# Fitting a minibinder to the adenylyltransferase MntA

A tryptophan stands out from a helix of MntA, a protein adenylyltransferase from Shewanella oneidensis and the target here. An isoleucine lies one turn away, and aspartates line the neighboring strands and loops. An 86-residue minibinder covers this site with its third and fourth helices and the loop between them.

Target sequence: MQQLNENKIIKLLRDNIPKLQLIYLFGSYSQGTQHRNSDIDIAVLAADTLDNIARWELAQKLASALDSDVDLVDLRSASTVLCQQVVTQGKQLWGTQQDDELFAVKTISMYQHLQAERQAIIDDVMANTAAKAHRGESL

Starting binder: SPGYTDEERDEMLAYLQSEEPGSPEDNRRRLRRIVAILQRAAADRPRYQAALAELRAKVDRGRKSSLRQHKSFLRGILEEVGPAPQ

Modelled complex:
């Protein structure tokens, strides 16, 4: 099992991201399923969306410091599906319990809404397909 | 701003939004192509040039890297640069 220097991650991120609120580890390293070539998946939440270049450069800095490939995710701009993965499967490395709970509640609510919308669309498609089949149209 | 054409945008988005894993060789080819498009389209943005060159160097070395991280980065540049004026 590969060991990870979590304190180095926390220090680098806190030193380089203004108004940082939360740090999560997710993916294989959070679940203990990592191997030598696994990416280190890290997610952050700050008061403002990170600049795209700055986020990419910080990911490269982390990769150099950790001697591993790093995927750094900005939760403020990430998809709802990805945020849900981080909240349900991730490990909080840094941040207050209040910030973690608020982000988790918001994310779970958004995910439940997304799933309900997807199901309604699927049901409409299935109803239309069944209606077309019952009309008995010739080709 | 110099920007990219509609055809270039469609080509880039078809790959950058795809979740299909693709072969490593195909991914290198497509990443190189997209870097070349964005380097030209963002010619007036020196900071993008340095980051794109670094990504290209990582792709050329053939080391394992986070494809999701690279696609997300390139998609962000695509959105910030915008299409060429017609």
């Amino acid at each position: 099992m590969q060991q990870l220097n979590e304190n180095k991650i926390i220090k680098l991120l806190r030193d380089n991201i203004p108004k940082l609120q939360l740090i999560y580890l997710f993916g294989s390293y959070s679940q203990g399923t990592q191997h030598r070539n696994s990416d280190i998946d890290i997610a952050v939440l700050a008061a403002d969306t990170l600049d795209n270049i700055a986020r990419w450069e910080l990911a490269q800095k982390l990769a150099s410091a950790l001697d591993s490939d790093v995927d750094l995710v900005d939760l403020r701009s990430a998809s709802t599906v990805l945020c849900q993965q981080v909240v349900t499967q991730g490990k909080q490395l840094w941040g207050t319990q209040q910030d973690d709970e608020l982000f988790a509640v918001k994310t779970i609510s958004m995910y439940q809404h997304l799933q309900a919308e997807r199901q309604a669309i699927i049901d409409d498609v299935m109803a239309n397909t069944a209606a077309k089949a019952h009309r008995g149209e010739s080709l | 701003s110099p920007g990219y054409t509609d055809e270039e945008r469609d080509e880039m988005l078809a790959y950058l939004q795809s979740e299909e894993p693709g072969s490593p060789e195909d991914n290198r080819r497509r990443l190189r192509r997209i870097v070349a498009i964005l380097q030209r389209a963002a010619a007036d943005r020196p900071r993008y040039q340095a980051a794109l060159a670094e990504l290209r160097a990582k792709v050329d070395r053939g080391r394992k890297s986070s494809l999701r991280q690279h696609k997300s980065f390139l998609r962000g540049i695509l959105e910030e640069v915008g299409p060429a004026p017609q």

All structures here are computed, and every statement about binding is a prediction drawn from the modeled interface rather than a measurement. Each mutant is made from and compared with the parent, the best design so far. Mutated positions always belong to the binder.

## K64S and R68N

K64, in the connecting loop, rests against target N37, while R68 on helix 4 forms salt bridges with target D41 and D71. With serine and asparagine in their places, predicted affinity is about the same. S64 has no lasting contact and N68 only grazes target D71. A new salt bridge from binder R63 to target D69 may offset the losses. The parent stays.

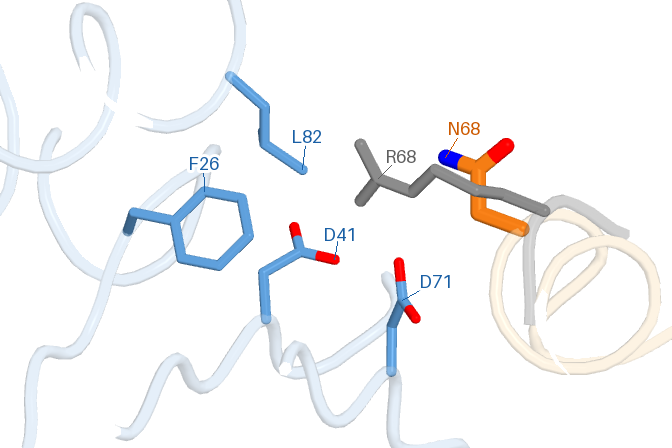
R68N beside target F26, D41, D71 and L82, with the old side chain gray, the new one orange and target residues blue. Throughout, dashed lines are the polar contacts of just the one model drawn; some don't hold up in repeat predictions, and the text doesn't count them.

## L55Y

L55 on helix 3 lies against the target's tryptophan, W56. A tyrosine here is predicted to bind about equally well and is not kept. It still meets W56, but binder E54 loses its own contact with that ring, so the larger side chain may simply redistribute the packing.

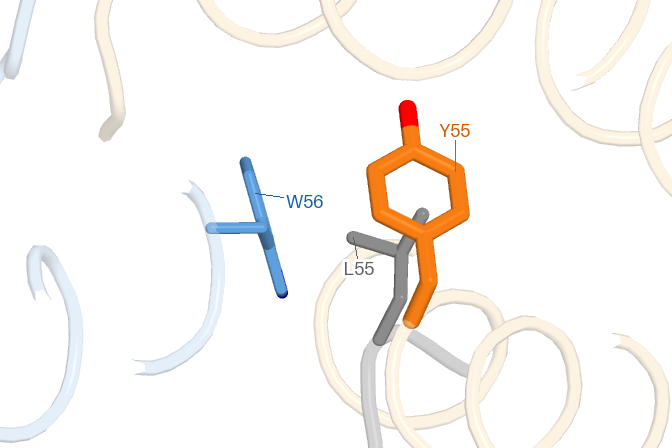
L55Y beside target W56.

## R68H

Histidine replaces R68, the partner of target D41 and D71. Predicted binding hardly changes, and the parent stands. H68 packs against D71 and hydrogen-bonds to it. As with the asparagine mutant, the salt bridges appear dispensable in this parent.

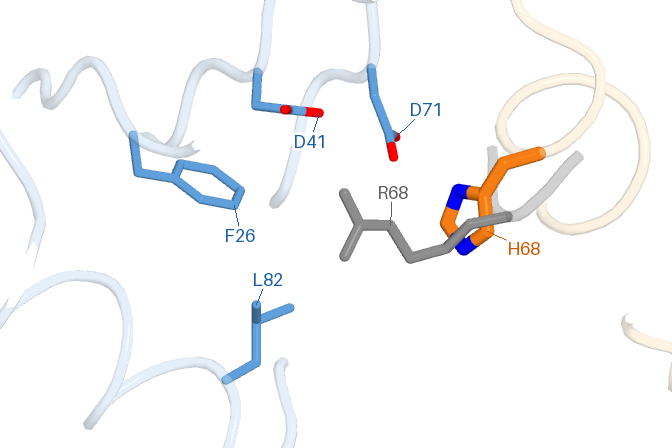
R68H with target F26, D41, D71 and L82.

## E54L

E54 on helix 3 leans on target W56. Mutation to leucine is expected to leave affinity much as it was, so it is not carried forward. L54 touches the same ring, which suggests that a more hydrophobic side chain alone adds little here.

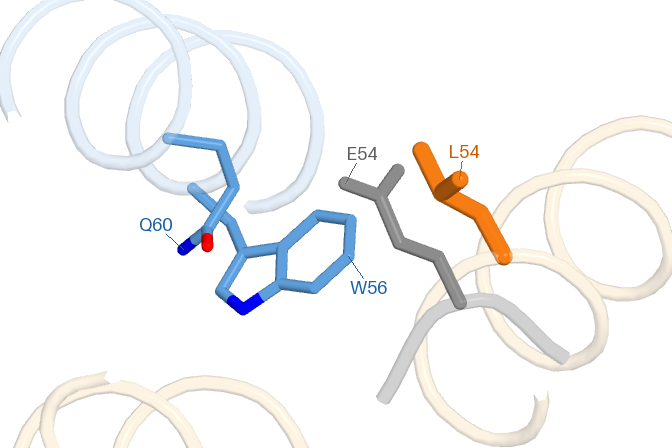
E54L near target W56 and Q60.

## S18G and R47A

S18 sits in a loop with no regular target contact, whereas R47 on helix 3 pairs with target D51 and E57 and lies against I53. Changing them to glycine and alanine makes no appreciable difference to predicted affinity, and neither mutation is kept. G18 remains out of contact, and A47 merely brushes I53. Surface salt bridges often repay little more than the cost of displacing water, which may explain the tolerance.

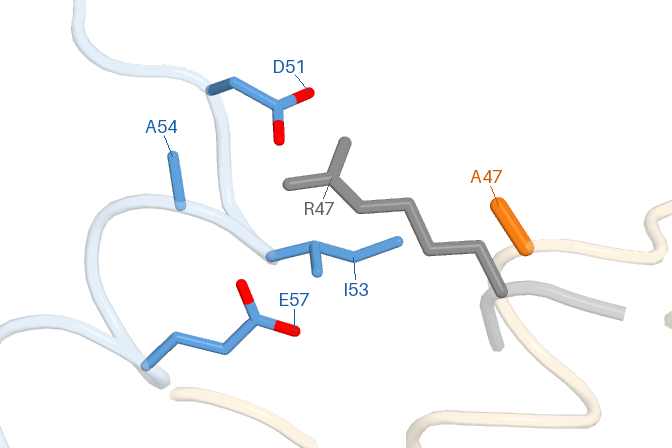
R47A with target D51, I53, A54 and E57.

## L55F

Phenylalanine takes the place of L55 against target W56. Predicted affinity holds level, and leucine stays. Like tyrosine, F55 meets W56 while binder E54 loses touch with it. Neither aromatic ring seems to offer more than leucine does.

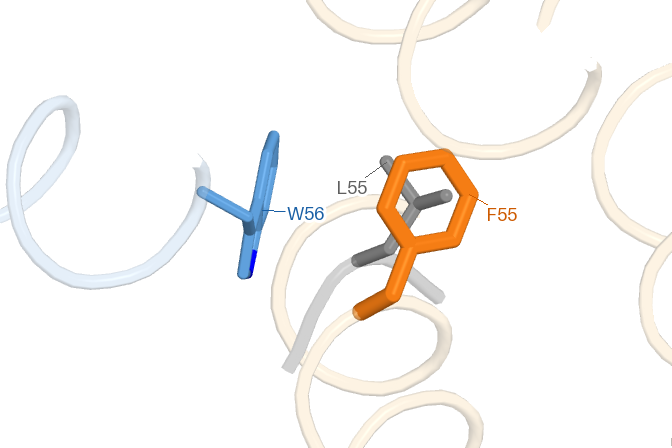
L55F beside target W56.

## E54R

This mutation reverses the charge of E54, which rests on target W56. Predicted affinity rises slightly, and the mutant becomes the parent. R54 keeps the tryptophan contact and adds a salt bridge to target E57. Since removing the negative charge with leucine made no clear difference, the small gain probably comes from supplying a positive one.

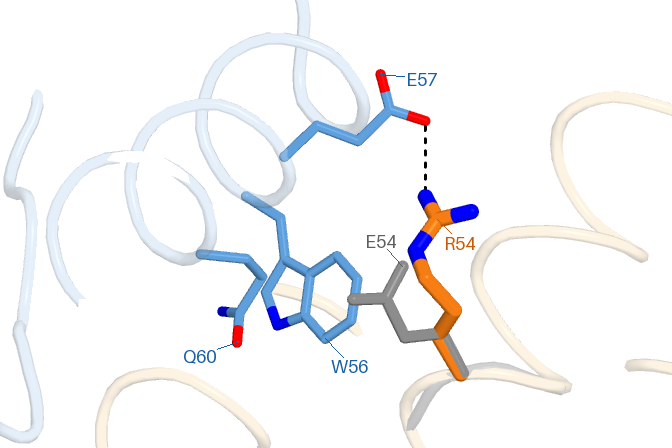
E54R with target W56, E57 and Q60.

## K64A

In the new parent, loop residue K64 touches target N37 and hydrogen-bonds to its backbone. Trimming it to alanine leaves predicted binding essentially unchanged, so lysine is retained. A64 makes no sustained contact, while binder S66 picks up a backbone hydrogen bond to target D69. The loop seems able to trade one contact for another.

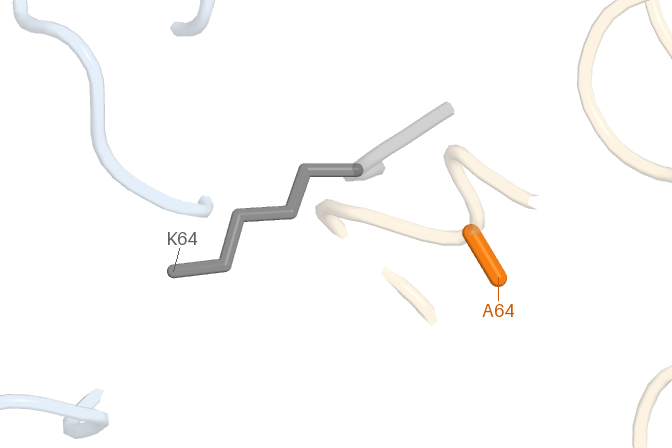
K64A, with the old binder laid onto the new pose and no target residue near enough to draw.

## H70E and F73L

Both positions lie on helix 4. H70 packs against target W56 and hydrogen-bonds to it, and F73 covers target N52, I53 and W56. The double mutant is predicted to bind worse and is set aside. E70 has no stable contact, while L73 still reaches I53 and W56 and keeps a backbone hydrogen bond to N52. Binder L55 also loses W56. Poorer enclosure of the tryptophan is a plausible cause, although the two mutations' effects cannot be separated.

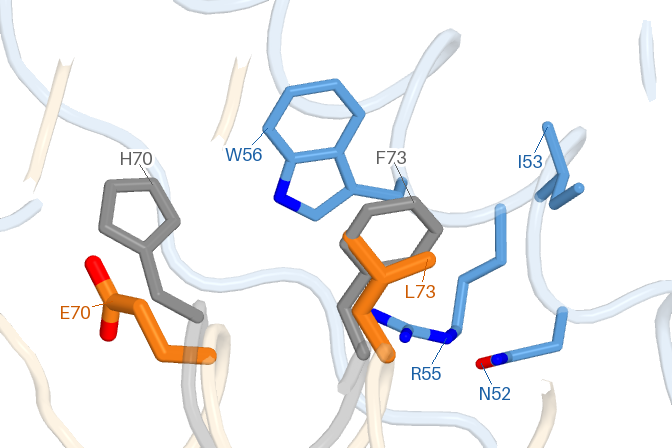
H70E and F73L with target N52, I53, R55 and W56.

## Q69F

Q69 on helix 4 sits against target W56 and D71. Phenylalanine here is expected to reduce affinity, so glutamine stays. F69 touches target W56, A59, D71 and L72, but binder H70 loses its hold on W56, and binder K58 no longer packs against target Q60. The rigid ring may make its contacts at its neighbors' expense.

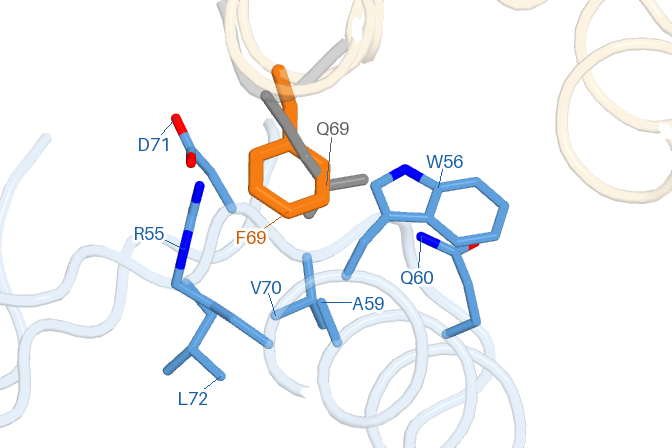
Q69F among target R55, W56, A59, Q60, D71 and L72.

## K58L and R63S

K58 on helix 3 lies against target Q60 and hydrogen-bonds to it, while loop residue R63 has no consistent partner. With leucine at 58 and serine at 63, predicted binding is stronger, and both mutations pass into the parent. L58 now packs against target W56, and S63 stays out of contact. Nonpolar cover for the tryptophan is the likelier explanation, but neither mutation is tested alone.

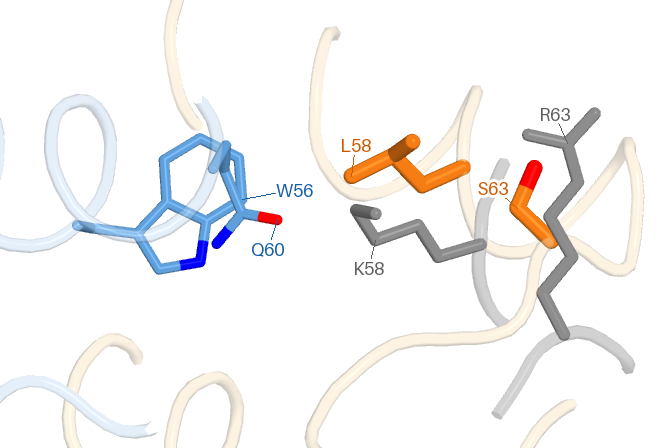
K58L and R63S with target W56 and Q60.

## R54E and S66P

R54, which touches target W56 and pairs with E57, returns to glutamate. Loop residue S66, which skims target D39, D69, V70 and D71, becomes proline. Predicted affinity falls, and the parent is unchanged. E54 still meets W56 but places a negative charge near E57. P66 rests on D69, and binder R68 loses its salt bridge to target D41. Charge repulsion fits the earlier E54R result, though proline's restriction of the loop may also contribute.

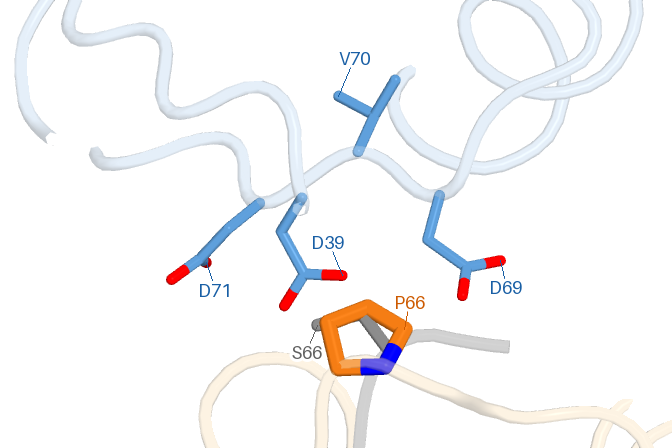
S66P with target D39, D69, V70 and D71.

## Y48I

Y48 on helix 3 packs against target I53. The isoleucine mutant is predicted to bind better and becomes the parent. I48 itself scarcely reaches I53, but binder I77 now contacts that residue, and binder K64 meets target S68. The benefit may be indirect, with the smaller side chain letting helix 4 settle against the target.

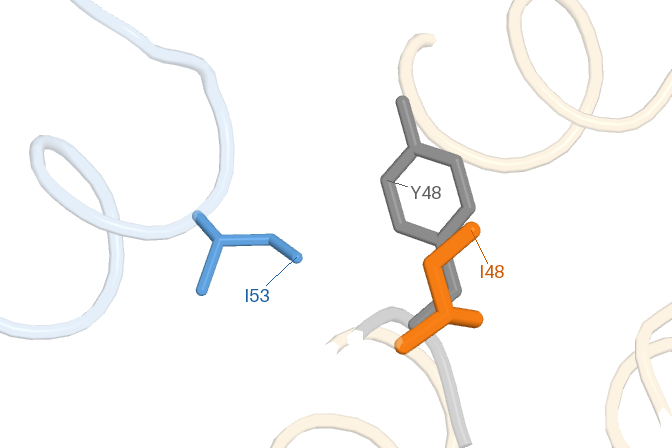
Y48I beside target I53.

## Q69W

In this parent, Q69 touches target A59 and hydrogen-bonds to the backbone of target L72. With tryptophan in its place, predicted binding is far weaker, and the mutation is dropped. W69 contacts target W56, A59, Q60 and D71, but the bond to L72 is gone, as is the one from binder H70 to W56. Both aromatic replacements thus disturb H70, suggesting that this position suits a slender polar side chain.

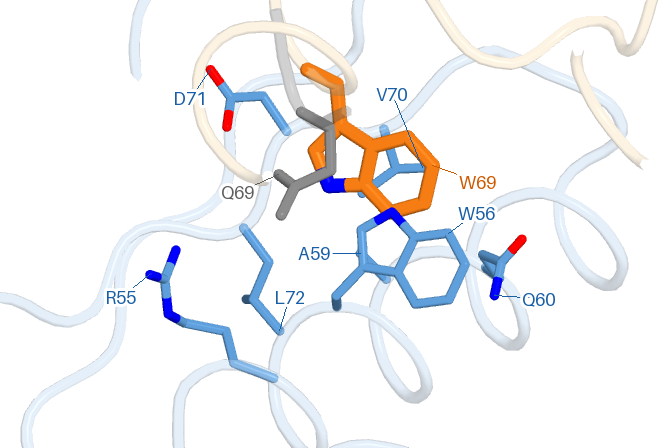
Q69W among target R55, W56, A59, Q60, D71 and L72.

## S66R

Loop residue S66 now hydrogen-bonds to target D39. Arginine here is expected to reduce affinity and is not adopted. R66 forms a salt bridge with target D69, hydrogen-bonds to Q60 and touches A63. Meanwhile binder K64 loses target S68 and D69, and binder S65 loses its backbone hydrogen bond to D69. The long side chain probably unsettles the loop by more than its new contacts repay.

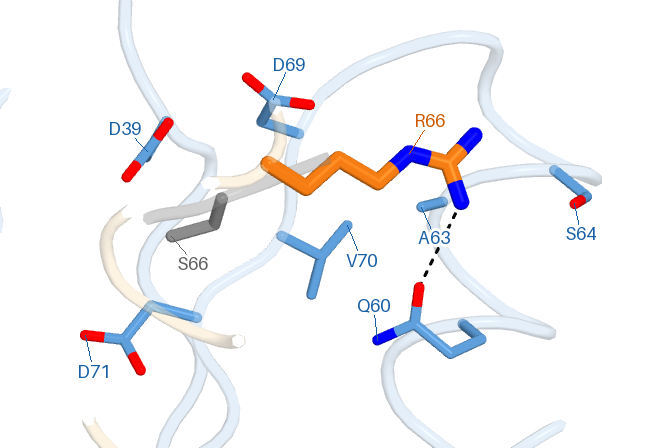
S66R with target D39, Q60, A63, D69 and D71.

## R54L

R54 lies on target W56, although in this parent it shows no salt bridge to target E57. Leucine lowers predicted affinity, so arginine remains. L54 preserves the W56 contact, while binder R68 loses its salt bridges to target D39 and D41. The contacts at 54 do not explain the drop. A looser attraction between arginine and the acidic surface would fit all the variants at this position.

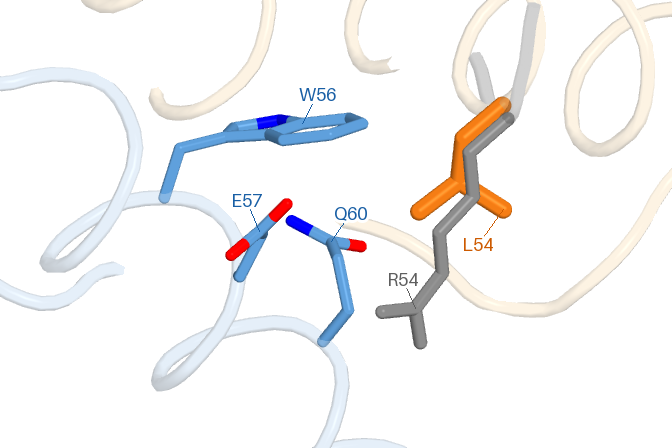
R54L with target W56, E57 and Q60.

## L58T

L58 on helix 3 spans target W56 and Q60. The threonine mutant is predicted to bind worse, and leucine is kept. T58 makes only glancing contact with W56, and binder R68 again loses its salt bridges to target D39 and D41. Threonine is probably too short and polar to cover the ring, and it is also less favorable in a helix.

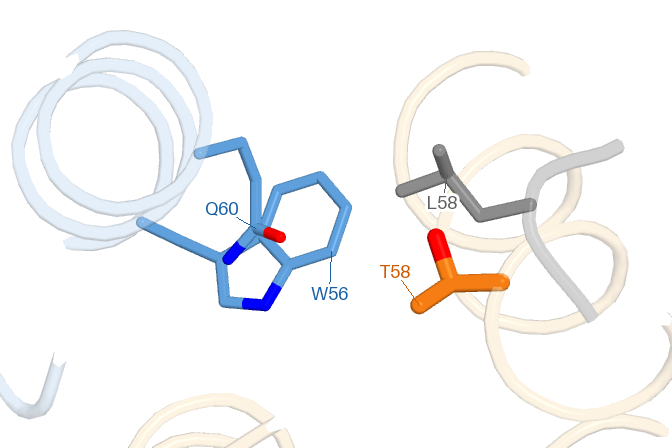
L58T with target W56 and Q60.

## Y48I, E54R, K58L and R63S together

The best design carries these four mutations. Its interface is modeled with confidence, and it is predicted to bind far better than the starting binder.

Final binder: SPGYTDEERDEMLAYLQSEEPGSPEDNRRRLRRIVAILQRAAADRPRIQAALARLRALVDRGSKSSLRQHKSFLRGILEEVGPAPQ

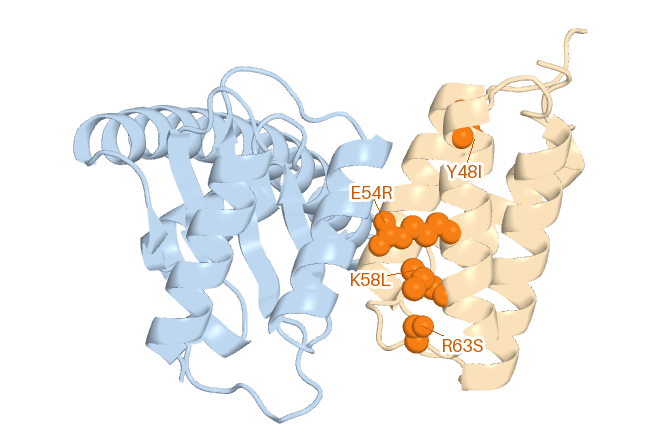
The final complex, with the target pale blue, the binder pale orange and the side chains that differ from the start as orange spheres.

The predictions favor a binder that surrounds target W56 and covers neighboring I53. Binder R54, L55, L58, H70 and F73 enclose the tryptophan, while R47, A51, F73 and I77 meet the isoleucine. Among the residues tried, position 54 does best with a long, positive side chain, 58 with nonpolar leucine, and 48 with isoleucine rather than tyrosine. Leucine suffices at 55, and H70 and F73 are favored as a pair.

Toward the target's acidic strands and loops, the predictions favor modest polar side chains: glutamine at binder position 69 to reach the target backbone, and serine at 66. The charged side chains at 47, 64 and 68 appear replaceable in the parents where they are tested. The changes to avoid are aromatic bulk at 69, arginine at 66, threonine at 58, and giving up the positive charge at 54, whether for leucine or for glutamate alongside proline at 66.